Biochemist: The target is a pyridoxamine 5'-phosphate oxidase family protein from Streptomyces.

Target sequence: MYQNGAFRALDRQESLRLLAKAPVGRVVYTRQALPAVLPVNFSLDTDTSVLLCTSPDSDLVRAIDGGVVAFEADEFHAATRSGWSVVVTGRAAVVTDQAEHERLSRDGPTSWMPLPGAVFVRIESEIVTGRELDGARGYP

Starting minibinder sequence: MSEIDKEQEGLTEKQKKVLKEIENAAWLEYMAFREAMNNAKSKKSKAEIQKDYDKKAKELHDLYLSSLARFKAAN

Co-folded model of the target and the binder:
């Protein structure tokens, strides 16, 4: 749906291109049936799925594996009142294939603690919505 | 060991599945709430949508905790 005024709706391709530029996003899920949000490092895989890296001690993995979650990333510049936000909604699953795990350990998103037990989670990009704010073209 | 692993220690897989189903229901309620808020056309309608969601979210949270307590007592 269009947001009249300051924001322009983006299509899937534009949204994914912007998403690929951000190194950090936020997983939106539920914990004990209440909304929860956790910032995470991420990257996009070649199949446009979202890849997360976290520690094996993280509640995040236990909370989201096998379920549907939302993932959001954004970039806003206050001085120009411009930026974008993108939300991906889809199923999350722990990466269990050993070859994929090894590939992601080399080339995927990193955690701040390079622990040998890093866990990767894939969120399918089933629904992608994006919006863009352009301060020059936005609200007068 | 994650806090969820500690919380669910000793539970059967069937009991863990019940807790996951409550989480799934809560997620669906949250998504329905978001859609309803996006489609709402008045402040009054948004207030009603928020109130309804707050009640449903609390009910599911209470259900999760009571189910967990019941499962712990049974094992």
């Amino acid at each position: 749906m269009y947001q009249n005024g300051a924001f322009r709706a983006l299509d899937r391709q534009e949204s994914l291109r912007l998403l690929a530029k951000a190194p950090v996003g936020r997983v939106v899920y539920t914990r004990q049936a209440l909304p929860a949000v956790l910032p995470v490092n991420f990257s996009l895989d070649t199949d446009t799925s979202v890849l997360l890296c976290t520690s094996p001690d993280s509640d995040l993995v236990r909370a989201i594996d096998g379920g549907v979650v939302a993932f959001e990333a954004d970039e806003f510049h206050a001085a120009t009142r411009s930026g974008w936000s993108v939300v991906v909604t889809g199923r999350a699953a722990v990466v269990t294939d050993q070859a994929e795990h090894e590939r992601l350990s080399r080339d995927g998103p990193t955690s701040w603690m390079p622990l040998p037990g890093a866990v990767f989670v894939r969120i399918e990009s089933e629904i992608v919505t994006g919006r863009e704010l352009d301060g020059a073209r936005g609200y007068p | 060991m994650s806090e969820i692993d500690k919380e669910q220690e000793g539970l059967t897989e069937k009991q863990k599945k019940v807790l996951k189903e409550i989480e799934n229901a809560a997620w669906l309620e949250y998504m329905a709430f978001r859609e309803a808020m996006n489609n709402a056309k008045s402040k009054k309608s948004k207030a009603e949508i928020q109130k309804d969601y707050d009640k449903k979210a609390k009910e599911l949270h209470d259900l999760y905790l009571s189910s967990l307590a019941r499962f712990k007592a049974a094992n």

Structural biologist: All the structures and binding effects we discuss are computed, not measured.

Biochemist: What does K20E+E23M+H61L do to the starting design?

Structural biologist: Predicted affinity falls sharply. Originally, the binder's Lys20 hydrogen-bonds to the backbone of target Asp65, Glu23 to target Thr30, Gln32 and Ala33, and His61 to the Gln32 backbone. The variant has no reliable placement. Losing these polar links may be responsible, but no single replacement can be blamed.

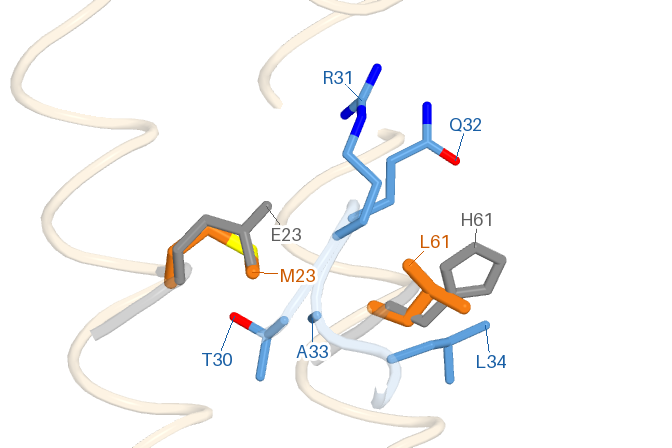
E23M+H61L overlaid on the earlier pose, with old side chains gray, new ones orange and target Thr30 to Leu34 blue. The close-ups each come from a single predicted structure, whose polar contacts are dashed; the text goes by what most predictions agree on, which may be fewer bonds.

Biochemist: What about E3Q+D5Q+Y30L?

Structural biologist: Computed binding holds steady, so the working design stays. The binder's Gln3 keeps a backbone hydrogen bond to target Asp59, and Gln5 still rests against target Arg62 without Asp5's salt bridge. Leu30 retains Tyr30's contact with target Pro35 but loses Val28. A new hydrogen bond from binder Ser2 to Asp59 may compensate.

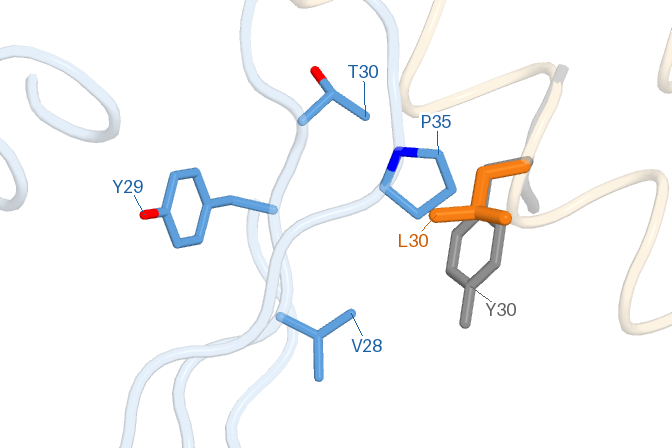
Y30L beside target Val28, Tyr29, Thr30 and Pro35.

Biochemist: And E23N?

Structural biologist: Computed binding goes down a long way. The binder's Glu23 lies along target Thr30 to Ala33, hydrogen-bonding to the backbone, whereas the Asn23 design finds no dependable pose. Asparagine is shorter and uncharged, and may struggle to reproduce those bonds in this sequence context.

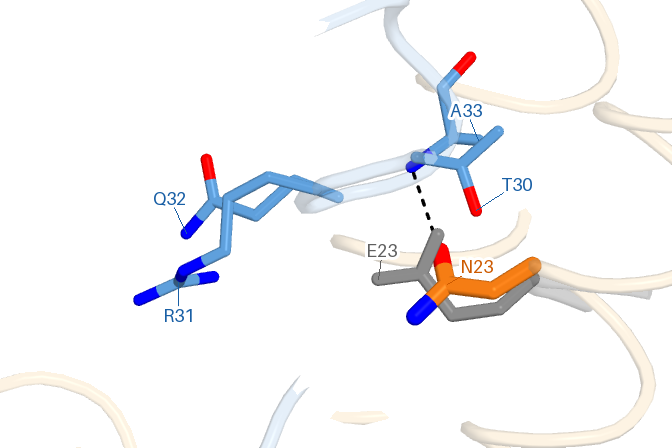
E23N with target Thr30 to Ala33.

Biochemist: How does H61R fare?

Structural biologist: Predicted affinity is essentially unchanged, and the replacement is not kept. Like histidine, the binder's Arg61 hydrogen-bonds to the backbone of target Gln32 and leans on target Leu34. Both side chains can donate a hydrogen bond, which may explain the tolerance.

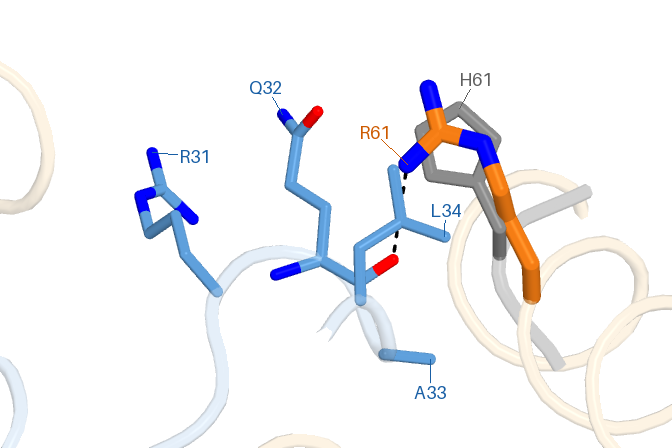
H61R with target Arg31 to Leu34.

Biochemist: What happens with E7D?

Structural biologist: Predicted affinity falls. Glu7, in the binder's first helix, forms a salt bridge with target Arg31 and a hydrogen bond with target Gln32. With Asp7 the placement is uncertain. The charge is the same, so the shorter reach is a plausible cause.

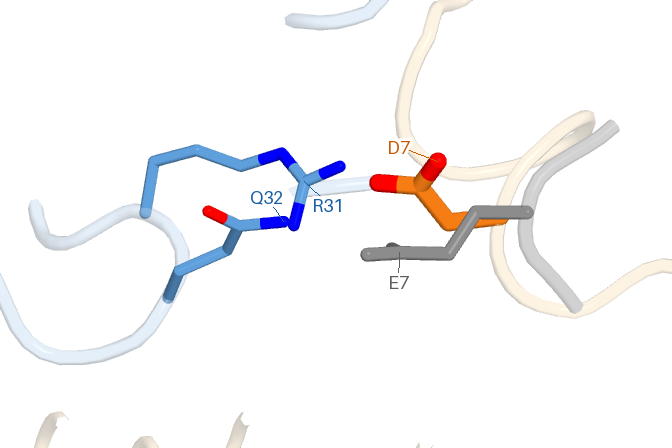
E7D overlaid on the earlier pose, near target Arg31 and Gln32.

Biochemist: And I4L+E7N+Y30E together?

Structural biologist: Computed binding goes down steeply, with no trustworthy pose. In the working design, Ile4 nestles among target Arg31, Asp59, Arg62 and Ala63. The replacements reshape that side chain, remove Glu7's charge opposite Arg31, and put an acid where Tyr30 meets the nonpolar target Val28 and Pro35. Any of these could hurt.

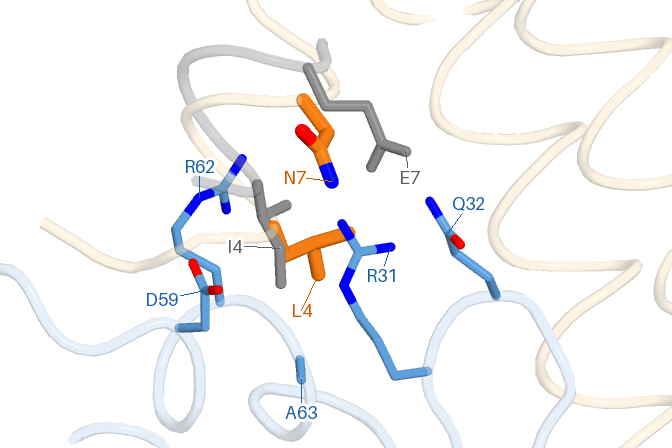
I4L+E7N overlaid on the earlier pose, near target Arg31, Gln32, Asp59, Arg62 and Ala63.

Biochemist: What does D5A do?

Structural biologist: Computed binding goes down. The binder's Asp5 lies against target Arg62 and pairs with its charge, while the Ala5 design cannot be placed reliably. Since glutamine is tolerated here alongside other replacements, a polar side chain that reaches Arg62 may matter more than charge.

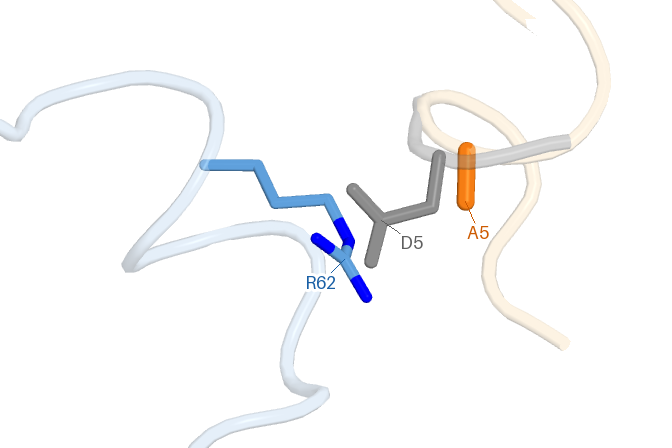
D5A beside target Arg62.

Biochemist: And E23A?

Structural biologist: Predicted affinity stays about level, and the working design stands. The binder docks differently, however: Glu23's bonds around target Thr30 give way to a bond between the backbones of binder Ala23 and target Gly117. This says little about whether alanine suits the original site.

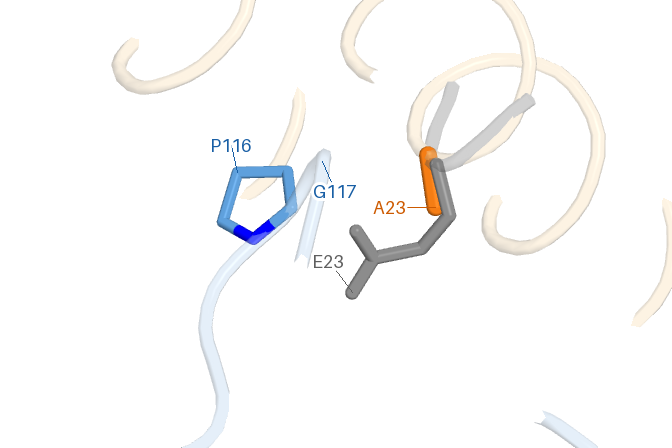
E23A near target Pro116 and Gly117, with the old binder overlaid on the new pose.

Biochemist: What comes of Y30V+H61M+Y64V?

Structural biologist: A large fall in predicted affinity. In the binder's third helix, His61 and Tyr64 hydrogen-bond to target Gln32 and Arg31 respectively, while Tyr30 in its second covers target Val28 and Pro35. No convincing pose survives, perhaps because the replacements remove both rings and hydrogen-bond donors.

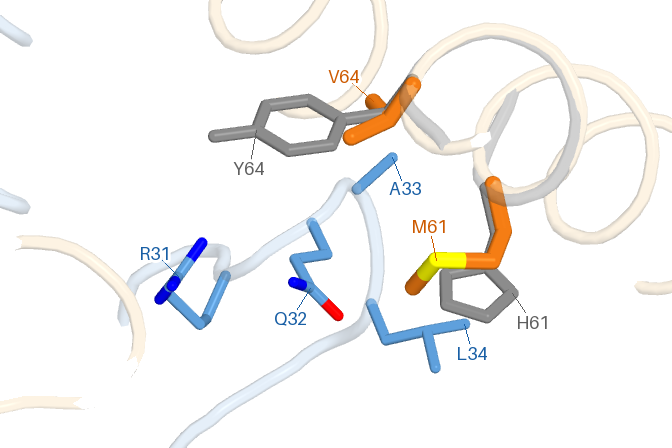
H61M+Y64V overlaid on the earlier pose, near target Arg31 to Leu34.

Biochemist: How about K17Q+E23N+A26G?

Structural biologist: Predicted affinity rises, and this becomes the working design. The binder's Asn23 takes over from glutamate, hydrogen-bonding to the backbone of target Thr30, Gln32 and Ala33. Gly26 only grazes Thr30 and Ala33, where alanine rests against them, and binder His61 gains packing against Gln32. Position 17 has no lasting contact either way.

Since E23N alone is so damaging, its companions evidently matter. Glycine might let the shorter asparagine approach the target, but no design isolates that effect.

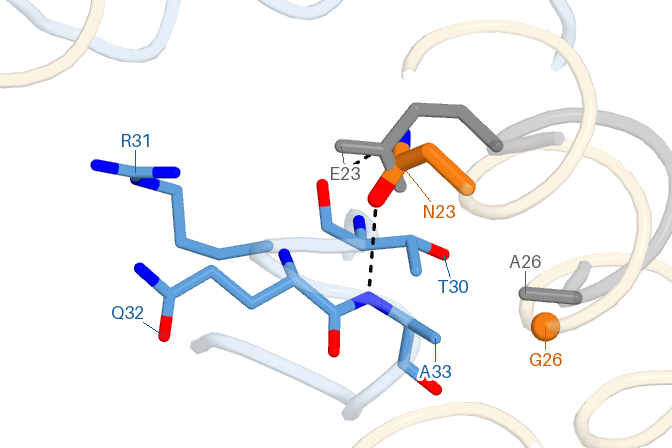
E23N+A26G with target Thr30 to Ala33.

Biochemist: From there, what does Y30F do?

Structural biologist: Computed binding hardly moves, so tyrosine stays. The binder's Phe30 keeps the contact with target Pro35 and loses the one with Val28, as leucine does. The hydroxyl appears dispensable.

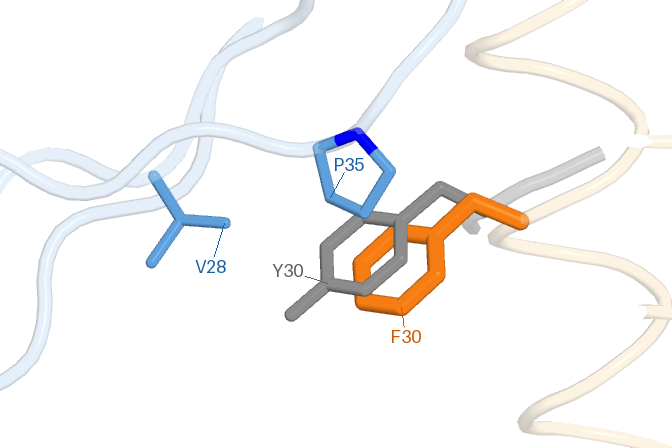
Y30F beside target Val28 and Pro35.

Biochemist: And I4V+D5F+L65M?

Structural biologist: Predicted affinity falls heavily, and the docking becomes uncertain. Valine trims the binder's well-surrounded Ile4, and phenylalanine removes Asp5's salt bridge to target Arg62. Binder Leu65 only brushes target Gln32, so the first-helix replacements seem likelier causes, though the effects cannot be separated.

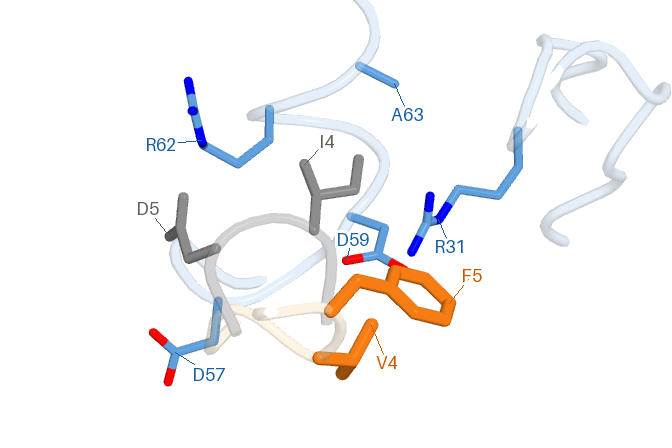
I4V+D5F overlaid on the earlier pose, near target Arg31, Asp57, Asp59, Arg62 and Ala63.

Biochemist: What about I4R+K46M+H61I?

Structural biologist: Computed binding goes down sharply, leaving no reliable pose. Arginine in place of binder Ile4 would bring positive charge near target Arg31 and Arg62. Isoleucine's side chain cannot supply His61's hydrogen bond to target Gln32. Either could contribute, while binder Lys46 has no persistent contact to lose.

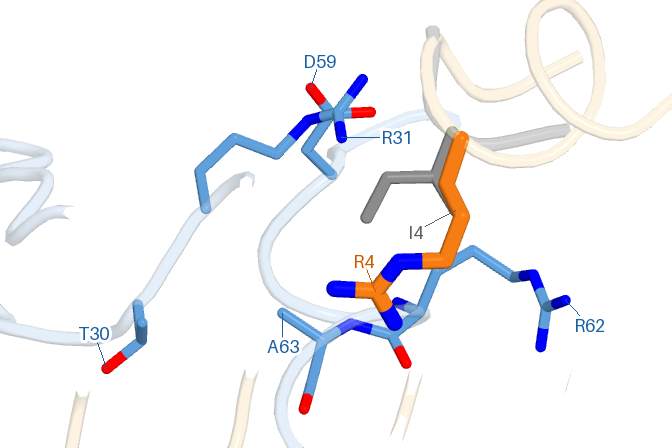
I4R overlaid on the earlier pose, near target Thr30, Arg31, Asp59, Arg62 and Ala63.

Biochemist: How does Y64H turn out?

Structural biologist: Predicted affinity falls. Both rings at binder position 64 sit against target Gln32, and the design even gains contacts, from binder Asn23 to target Thr30 and binder Leu65 to Gln32. The contacts do not explain the decline.

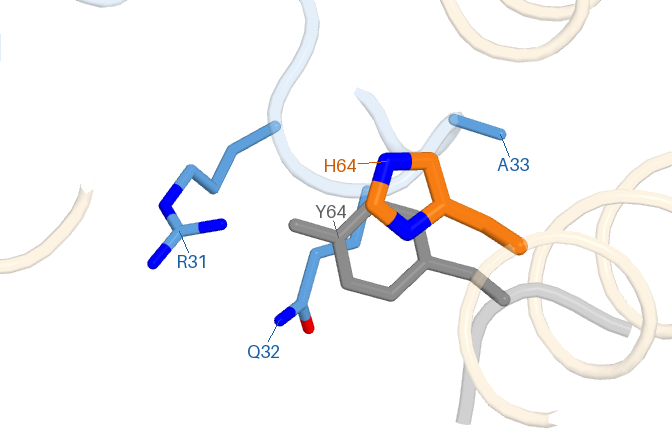
Y64H with target Arg31, Gln32 and Ala33.

Biochemist: And F33K?

Structural biologist: Computed binding goes up, and Lys33 joins the working design. Neither side chain at this second-helix position touches the target consistently, although binder Asn23 gains hydrogen bonds with target Thr30 and Arg31. The benefit is presumably indirect, perhaps through a shift in how the helix sits.

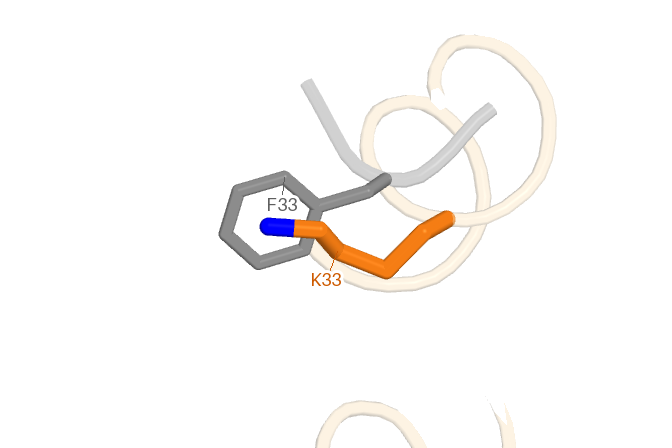
F33K, with no target residue close enough to draw.

Biochemist: What does M1T+I4P+H61F give?

Structural biologist: A steep fall in predicted affinity, with no credible placement. Proline lacks a backbone amide hydrogen, so it could break binder Ile4's backbone bond to target Asp59 as well as alter its packing. Phenylalanine cannot replace His61's hydrogen bond to target Gln32. Binder Met1 merely skims target Asp57, but its replacement could contribute too.

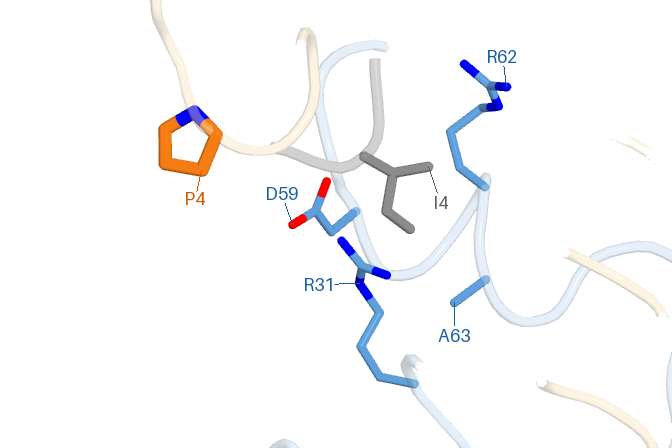
I4P overlaid on the earlier pose, near target Arg31, Asp59, Arg62 and Ala63.

Biochemist: And M1I alone?

Structural biologist: Computed binding goes down greatly. The binder's Met1 has only that glancing contact with target Asp57, yet the Ile1 design has no settled pose. The contacts offer no explanation, which also cautions against blaming the previous result on proline alone.

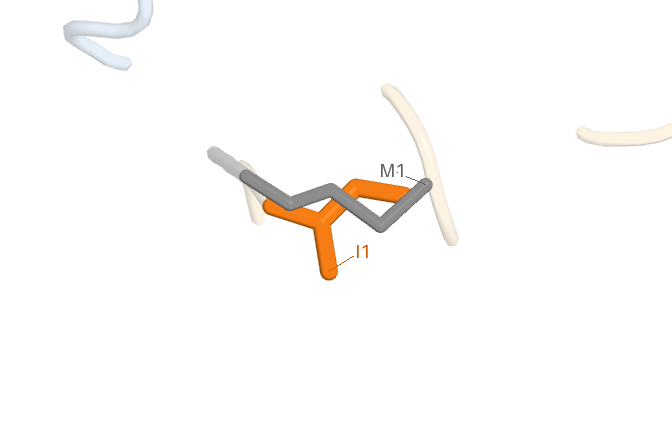
M1I, with no target residue near enough to show.

Biochemist: What happens with W27L?

Structural biologist: Predicted affinity rises sharply, and the replacement is carried forward. In the binder's second helix, Trp27 lies on target strand residues Tyr29, Thr30, Val68 and Val69. Leu27 keeps these and adds Val28. Binder Asn24 now touches Val68 and hydrogen-bonds to its backbone, and binder Met31 reaches target Ala70.

Binder Ile4 loses its bond to target Asp59, and Asn23 some of its bonding to Thr30. Still, the smaller hydrophobic side chain seems to let the helix settle more snugly on this largely nonpolar patch.

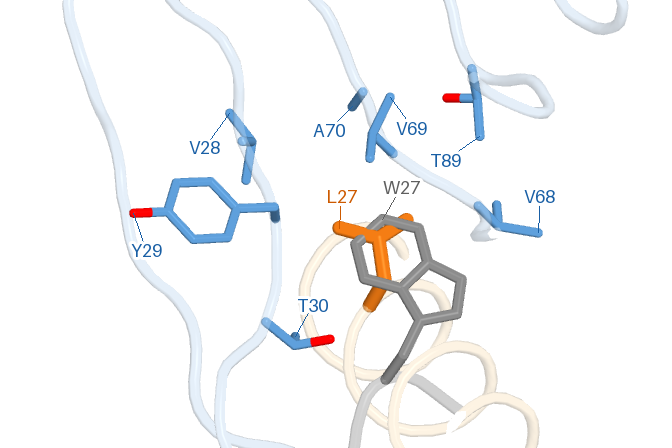
W27L with target Val28 to Thr30, Val68 to Ala70 and Thr89.

Biochemist: And L27S?

Structural biologist: Computed binding goes down, so leucine stays. The binder's Ser27 hydrogen-bonds to the backbone of target Val68 but, of leucine's packing partners, retains only Thr30. Binder Asn24 loses its hold on Val68, while Ile4 and Asn23 regain their earlier bonds. Those polar gains apparently cannot replace the nonpolar coverage.

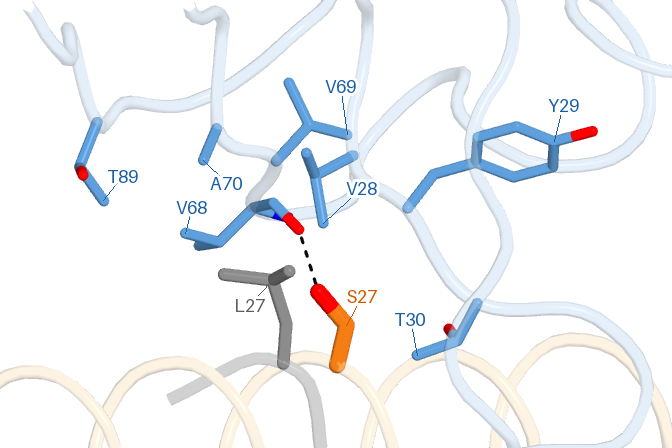
L27S with target Val28 to Thr30, Val68 to Ala70 and Thr89.

Biochemist: Which design is best overall?

Structural biologist: The one carrying K17Q+E23N+A26G+W27L+F33K, with predicted affinity far above the start and a confidently modelled interface.

Its sequence: MSEIDKEQEGLTEKQKQVLKEINNAGLLEYMAKREAMNNAKSKKSKAEIQKDYDKKAKELHDLYLSSLARFKAAN

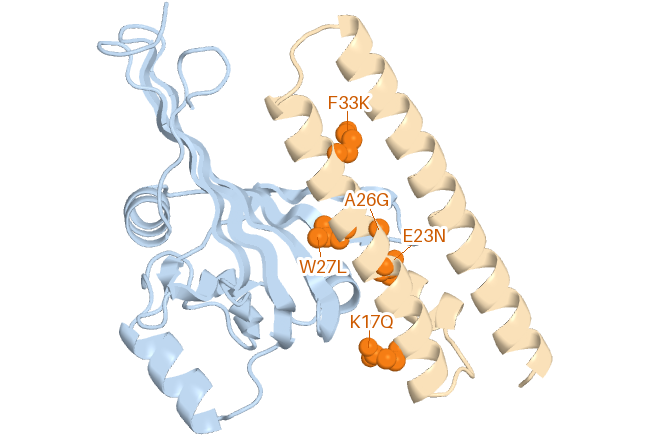
The whole final complex, with the target pale blue, the binder pale orange and side chains that differ from the start as orange spheres.

Biochemist: So what does this target want from a binder?

Structural biologist: The predictions favor a medium-sized hydrophobic side chain at binder position 27, leucine over tryptophan or serine, against target Val28 to Thr30, Val68 and Val69, flanked by binder Asn24 and Met31. They favor Asn23 for bonding to the target backbone around Gln32, but only in designs that also carry Gln17 and Gly26. Away from the interface, lysine is preferred to phenylalanine at 33.

In the binder's first helix, they favor Ile4 for packing, a polar Asp5 against target Arg62, and the long acidic Glu7 for target Arg31. Elsewhere on the binder, they support Lys20 bonding to target Asp65, a ring or leucine at 30 against target Pro35, a hydrogen-bond donor such as histidine or arginine at 61, and tyrosine over histidine at 64.

They argue against shortening binder Glu7, cutting Asp5 to alanine, introducing Asn23 alone or exchanging Met1 for isoleucine. Every design that replaces Ile4 or makes position 61 nonpolar also has much lower computed binding, though always with other replacements present.